# Changes to a minibinder against a GNAT acetyltransferase

The target was an acetyltransferase (GNAT) domain-containing protein from Pseudomonadota.

Target sequence: MAYCFQDDDSNVQHASTDEHQQRDEMSSAKESYRDLWLTEPSIPIFCRDWWLDATAGSGNWDVVLVKKGNRILAAMPYMIRRRFGMTVLTQPPLTPTLGPWLQPPDASLSPAERVAQENHLMQSLIDQLPAFDAFSQNWHYRHTNWLPFYWNGFRQTTRYTLVTDLRQPDKLWVNLQKNVHKHCKTASERYRVTIRDDLPLDDFLALNRMTFQRQGLTVPYSDAYVRSLDAACAKRGCRRYYIAVDPEGRHHAGCYFVWDENSAYGLMNGSDPALRHSGALSLCFWHALRDAAQVANQFDFEGSMIEPIERFLRYFGTVQKPYFYISKTPSRLLRLREGLLSVVGRAR

Starting binder: GDDDTTDDDKAQARSMQKDIVAAARRVAAAEISGSGEAPAFMSDLRSLVMDYVKFRLGLPEIDDDEGIDNIARSLVDAVLKQIAAS

This is the structural model for those sequences.
Amino acid sequence: MAYCFQDDDSNVQHASTDEHQQRDEMSSAKESYRDLWLTEPSIPIFCRDWWLDATAGSGNWDVVLVKKGNRILAAMPYMIRRRFGMTVLTQPPLTPTLGPWLQPPDASLSPAERVAQENHLMQSLIDQLPAFDAFSQNWHYRHTNWLPFYWNGFRQTTRYTLVTDLRQPDKLWVNLQKNVHKHCKTASERYRVTIRDDLPLDDFLALNRMTFQRQGLTVPYSDAYVRSLDAACAKRGCRRYYIAVDPEGRHHAGCYFVWDENSAYGLMNGSDPALRHSGALSLCFWHALRDAAQVANQFDFEGSMIEPIERFLRYFGTVQKPYFYISKTPSRLLRLREGLLSVVGRAR
Amino acid sequence: GDDDTTDDDKAQARSMQKDIVAAARRVAAAEISGSGEAPAFMSDLRSLVMDYVKFRLGLPEIDDDEGIDNIARSLVDAVLKQIAAS
């Protein structure tokens, strides 16, 4: 027996007297969404309730739903940030995509009817969003229609990911580019690198930090954040990470991937810049592809807008997939402007 | 009300605001003097304002967002106009 008294969305408005009795007997949208992925495995891993609990925290995300009776026809989860008097609906770190989930269309629908249904469901999701000052989400590349969001004042920027088909595992190796074959051979034969899956997560995180440092970037998540997410994934048996180690015990590279019933996702990677010449990162990715083929139909490398990284990921038998960045941010946020200009006035 | 802003966040915001004011004064001074450093100082100012907007929104990793870009440009213009009027 679970009690659900209120979530953060229910605090926006007082219910009328007539609605007061119904509110006490009804689950929140979030409670209705819990475990939906068990019967709807087309919900990507990043949109699942337990993923959002592990990343955003149970009090910091919510979901809007379209229901027909007891059946959920559409859902859109979002992370909530409340900062400096502003409410922002977004996605947590290490969550490459969020966005709507729409029930797969009935096979009897014509193409025009499918688009009409998508538009109706998306409009109903938009209507239920709480008040917000900014919205910012990347959507899964399966979405090719965002028109109801355009009609409601949202913006879109196209981004790209790179996806390898895993359904023919016996062709994975031959479909890699020749330089990947060379990288793997150099790592395994010349440098005697082996792939370990039994080393502590902190050893992987050290490699991940080196990659951010090489790019001149700050790591956007703490070790504690990653440990929480890793524990949730490990409990469910839906993640693996590797570290490439040579006979001297040096850690050359590592990769970390997660999966759902359809797709594997390369969530994090890293390499020691002093040891990059070994080709160990390519060997890690090869092992990831080979092992992911046992659990998923495709491997999403998560793409990059950084040109050399995008080029490197193309070597792994990938196909480019465009995806939507969806946002709504007013051209002026009065609180930001007033706060900054008051400081300028005092500093005169 | 229901605001997750910490004292550390408030202190960081104040620090960023001070850096923006200092950068804007360097731009203004360089423009008045005709200094060849004005474009570099303007670039620094734009970057600091962009970081401030992203920090205030809690979206530090966002890139290539037209709405955020528009807000940052509007704030740069407003800060420089206010300094010039003083």

All structures and outcomes described here were computed rather than measured.

## Round 1: D4E+K10R

D4E+K10R ranked better than the starting design and became the baseline. In the binder's N-terminal loop, D4 had rested against target R82, sharing a backbone hydrogen bond. E4 kept that bond, reached target R81 and R83 too, and formed a salt bridge with R81. Position 10, in helix 1, only grazed target F84 as either residue. The longer acid's reach into this arginine-rich strand was a plausible explanation, though the changes were not separated.

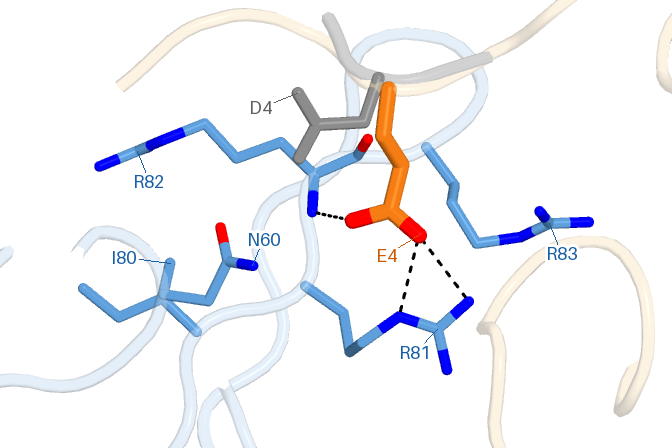
D4E, with the old side chain in gray, the new one in orange, and target residues including R81, R82 and R83 in blue. Here and below, any dashes link polar atoms that lie close in one sampled model; the text counts only contacts that most of the models share.

## Round 2: R56M+D69L

With R56M+D69L, the design ranked better, and both changes were kept. M56, in helix 2, lay against target F84 and L336 as arginine had, but brought no charge to those nonpolar side chains. Position 69, in helix 3, had no stable target contact before or after. The binder shifted: its V53 met target L333, and its E4 added a salt bridge to target R83 while losing some contact with R81 and R82. Either change could have contributed.

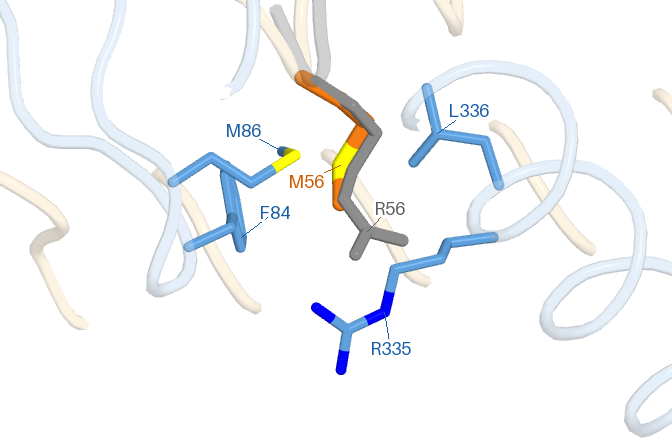
R56M beside target F84, M86 and L336.

## Round 3: E4D+M56K

E4D+M56K ranked far worse than the baseline and was dropped. The variant could not be placed reliably on the target, leaving no contacts to interpret. Shortening the acid and returning a positive charge to the spot beside target F84 and L336 may both have hurt.

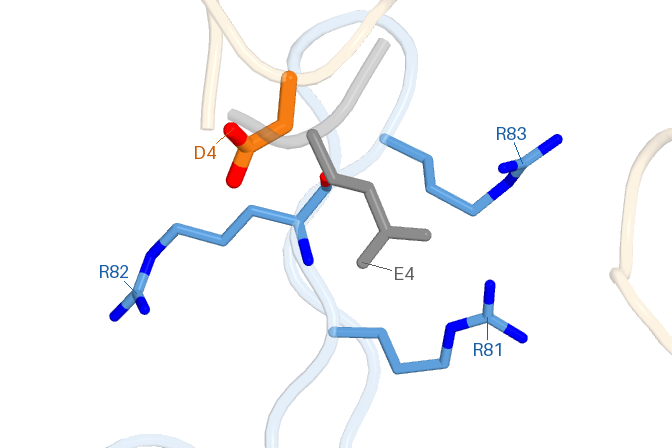
E4D near target R81, R82 and R83, with the variant superimposed on the earlier design's pose.

## Round 4: D9L+M56L

The pair D9L+M56L ranked worse, so the baseline stood. In helix 1, L9 still touched target F84 and lay against R83, but could not make the aspartate's salt bridge to R83. L56 had the same partners as methionine, target F84 and L336. The cost could have come from the missing charge pair, from a poorer fit of branched leucine at 56, or from both.

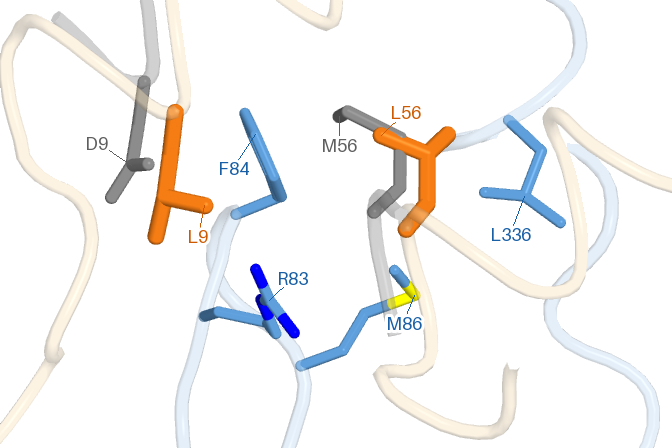
D9L+M56L with target R83, F84, M86 and L336.

## Round 5: N70E

N70E ranked better and was carried forward. This helix 3 position exchanged a hydrogen bond to target R337 for a salt bridge to target R155. In the preceding binder loop, D64 replaced E61 as the salt-bridge partner of target R159. Since the change came alone, the gain was its own, probably because an acid suited this basic part of the target.

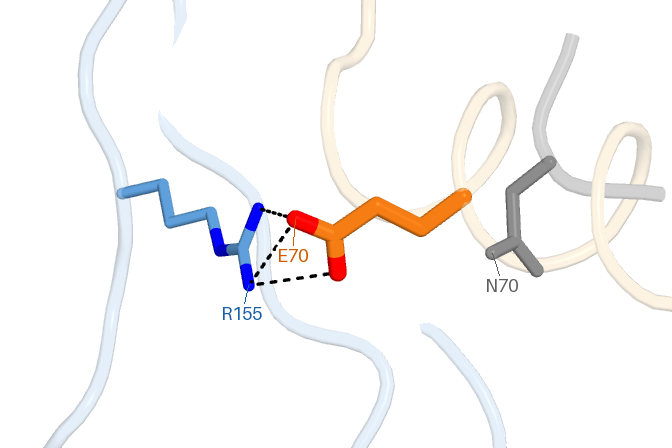
N70E and target R155, with the old binder superimposed on the new pose.

## Round 6: A78D

Next came A78D, which ranked better and joined the baseline. Further along helix 3, the small alanine had only brushed target R337 and L341. Aspartate formed a salt bridge with R337 and settled against L341. Binder Y52 also gained contact with target L336, and binder V79 with target V344. The likely benefit was a charged partner for R337, which had lost its hydrogen bond in round 5.

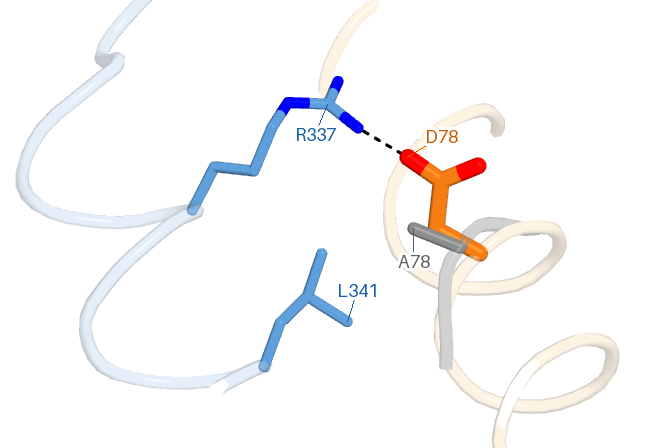
A78D next to target R337 and L341.

## Round 7: R10K+D64N

R10K+D64N ranked far worse and was set aside. Binder D64 had lain against target T157, hydrogen-bonded to it through the backbone, and formed a salt bridge with target R159. Neutral N64 retained only a faint contact with T157. Position 10 stayed at the fringe of target F84, while binder E4 lost its bridge to target R83. The contacts pointed toward the lost charge at 64, without excluding an effect of R10K.

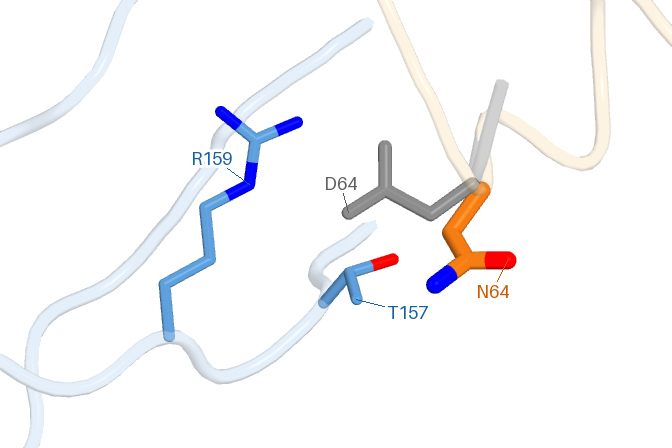
D64N alongside target T157 and R159.

## Round 8: F55I

On its own, F55I ranked far worse, and phenylalanine stayed. This helix 2 residue kept its backbone hydrogen bond to target R83, but isoleucine no longer met target F84. Binder Y52 also lost target L336 and L340, and binder E4 lost its salt bridge to R83. The aromatic ring appeared to support packing that a smaller, beta-branched side chain could not, despite being hydrophobic too.

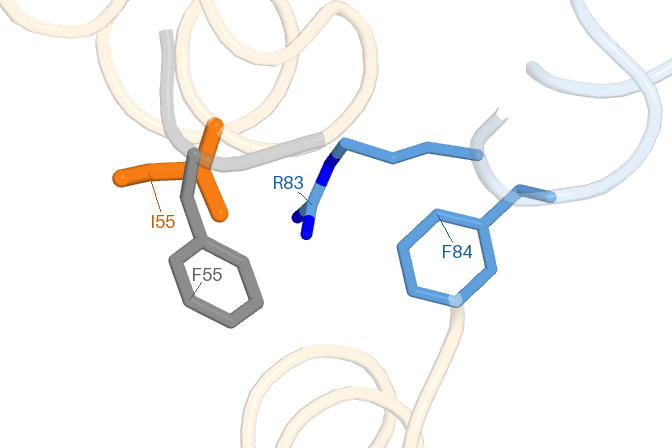
F55I beside target R83 and F84.

## Round 9: L75V

The L75V variant ranked worse and was not kept. In helix 3, leucine had leaned on target R337, whereas valine touched target L340. Among other shifts, binder Y52 lost target L336, and binder M56 lost its backbone hydrogen bond to target R83. Valine's shorter reach and weaker preference for helices may have outweighed the contacts gained elsewhere.

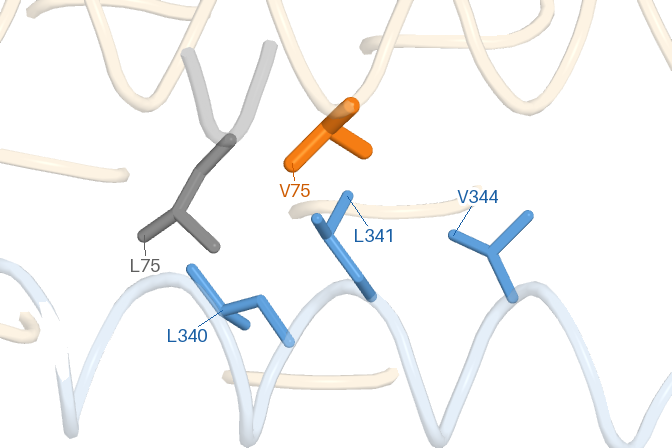
L75V near target L340, L341 and V344, with the old binder overlaid on the new pose.

## Round 10: D2N+A13R

Together, D2N+A13R ranked far worse, leaving the baseline unchanged. Binder loop position 2 only skimmed target R82 in either form, and position 13, in helix 1, touched target F84 as both alanine and arginine. These contacts did not explain the drop. A bulky cation may have disturbed the fit around F84, consistent with binder E4 losing its bridge to target R83, but D2N also removed an acid near that basic strand.

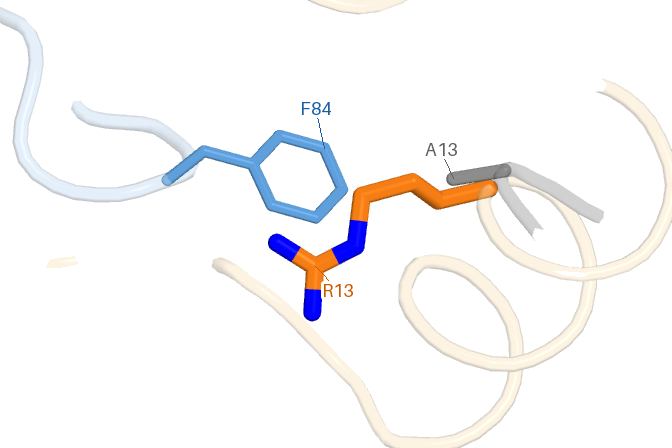
A13R and target F84.

## Round 11: L57F

L57F ranked far worse and was discarded. The helix 2 leucine had nestled among target M86, V88 and L333. Phenylalanine kept those neighbors and added target D133, A134 and L336. Meanwhile binder E61, D64 and I71 lost contacts with target R159, T157 and R332, respectively. The larger ring seemed to gain local contact at the expense of the adjoining interface.

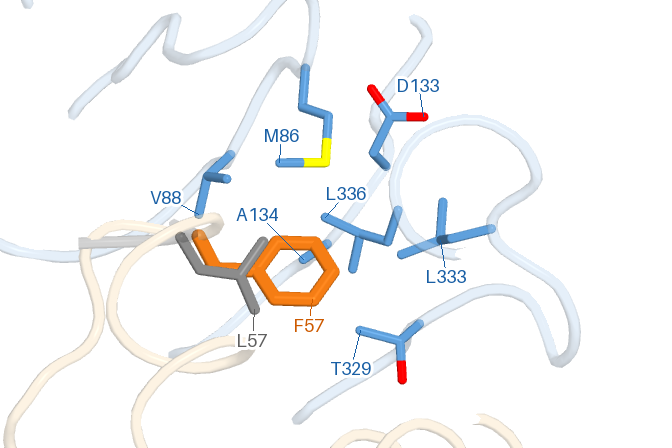
L57F among target M86, V88, D133, A134, L333 and L336.

## Round 12: T5M+I83F

The design carrying T5M+I83F ranked far worse, and neither change was retained. In the N-terminal loop, M5 lay against target R83 and F84 but lacked threonine's hydrogen bond to the F84 backbone. Binder E4 and D9 both lost their salt bridges to target R83. In helix 3, binder I83 had touched target V344, while phenylalanine found no lasting partner. Both ends of the binder gave up contacts, so neither change could be singled out.

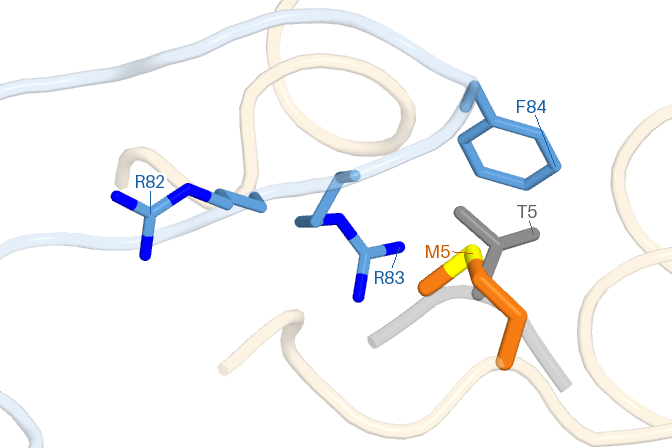
T5M with target R82, R83 and F84.

## Round 13: E4D+Y52V

E4D+Y52V ranked worse, and the baseline held. Binder D4 preserved the backbone pairing with target R82 but lost glutamate's salt bridges to R81 and R83. In helix 2, Y52 had covered target L336 and L340, whereas valine made no consistent contact. Both replacements were probably too short, though their separate costs remained unknown.

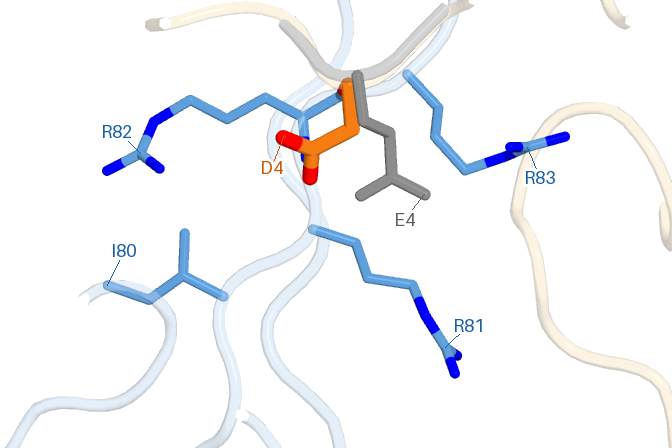
E4D beside target I80, R81, R82 and R83.

## Round 14: D64E+I68K

Against the baseline, D64E+I68K ranked worse and was dropped. Binder E64 kept the interactions with target T157 and R159 and also reached target M305. In helix 3, K68 made fuller contact with target T329 than isoleucine had. However, binder L59 lost target S136, and binder E61 lost its backbone hydrogen bond to target R159. A disturbed loop was possible, but the changed residues' own contacts did not account for the result.

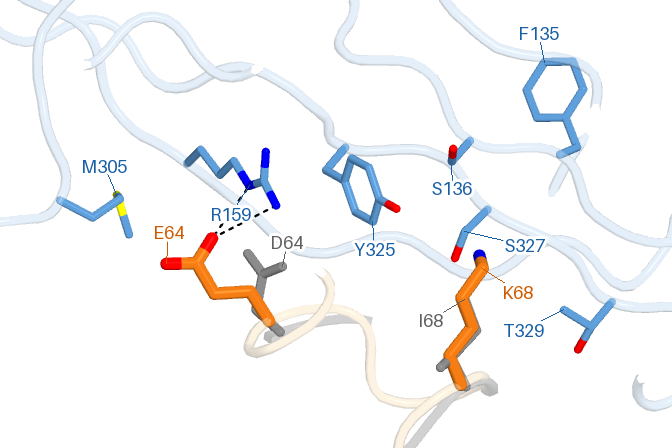
D64E+I68K with target residues including S136, R159, M305 and T329.

## The final design and what the target wants

The best design was the baseline from round 6, carrying D4E+K10R+R56M+D69L+N70E+A78D. It ranked far better than the start, and its interface was predicted with confidence.

Final binder: GDDETTDDDRAQARSMQKDIVAAARRVAAAEISGSGEAPAFMSDLRSLVMDYVKFMLGLPEIDDDEGILEIARSLVDDVLKQIAAS

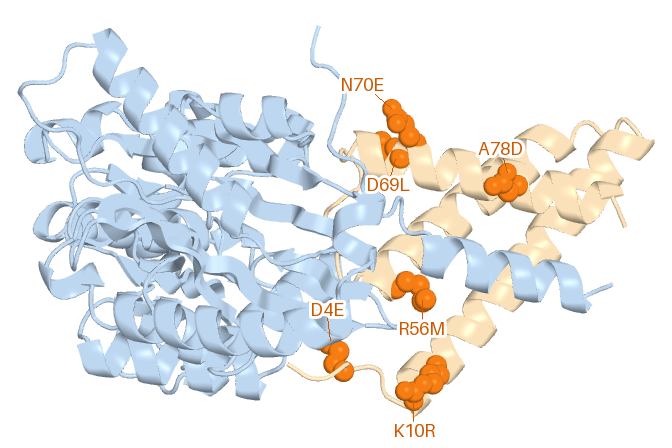
The whole final complex, with the target in pale blue, the binder in pale orange and the side chains that differ from the start as orange spheres.

The predictions favored acids facing the target's arginines: binder E4 at target R81 and R83, D9 at R83, D64 at R159, E70 at R155, and D78 at R337. The evidence was cleanest for E70 and D78, each introduced alone. At position 4, glutamate made salt bridges that aspartate did not, and neighboring T5 supplied a hydrogen bond to the target backbone.

On the nonpolar surface, the predictions favored particular shapes: aromatic binder F55 against target F84, and leucine at 57 against target M86, V88 and L333. Leucine was also preferred to valine at binder position 75. Paired changes gave weaker support for flexible binder M56 and small A13 beside target F84, Y52 across target L336 and L340, and I83 against target V344.

The predictions disfavored shrinking binder F55 or L75 to a beta-branched residue and enlarging L57 to a ring. Less certainly, they disfavored removing interface acids or placing positive charge beside target F84.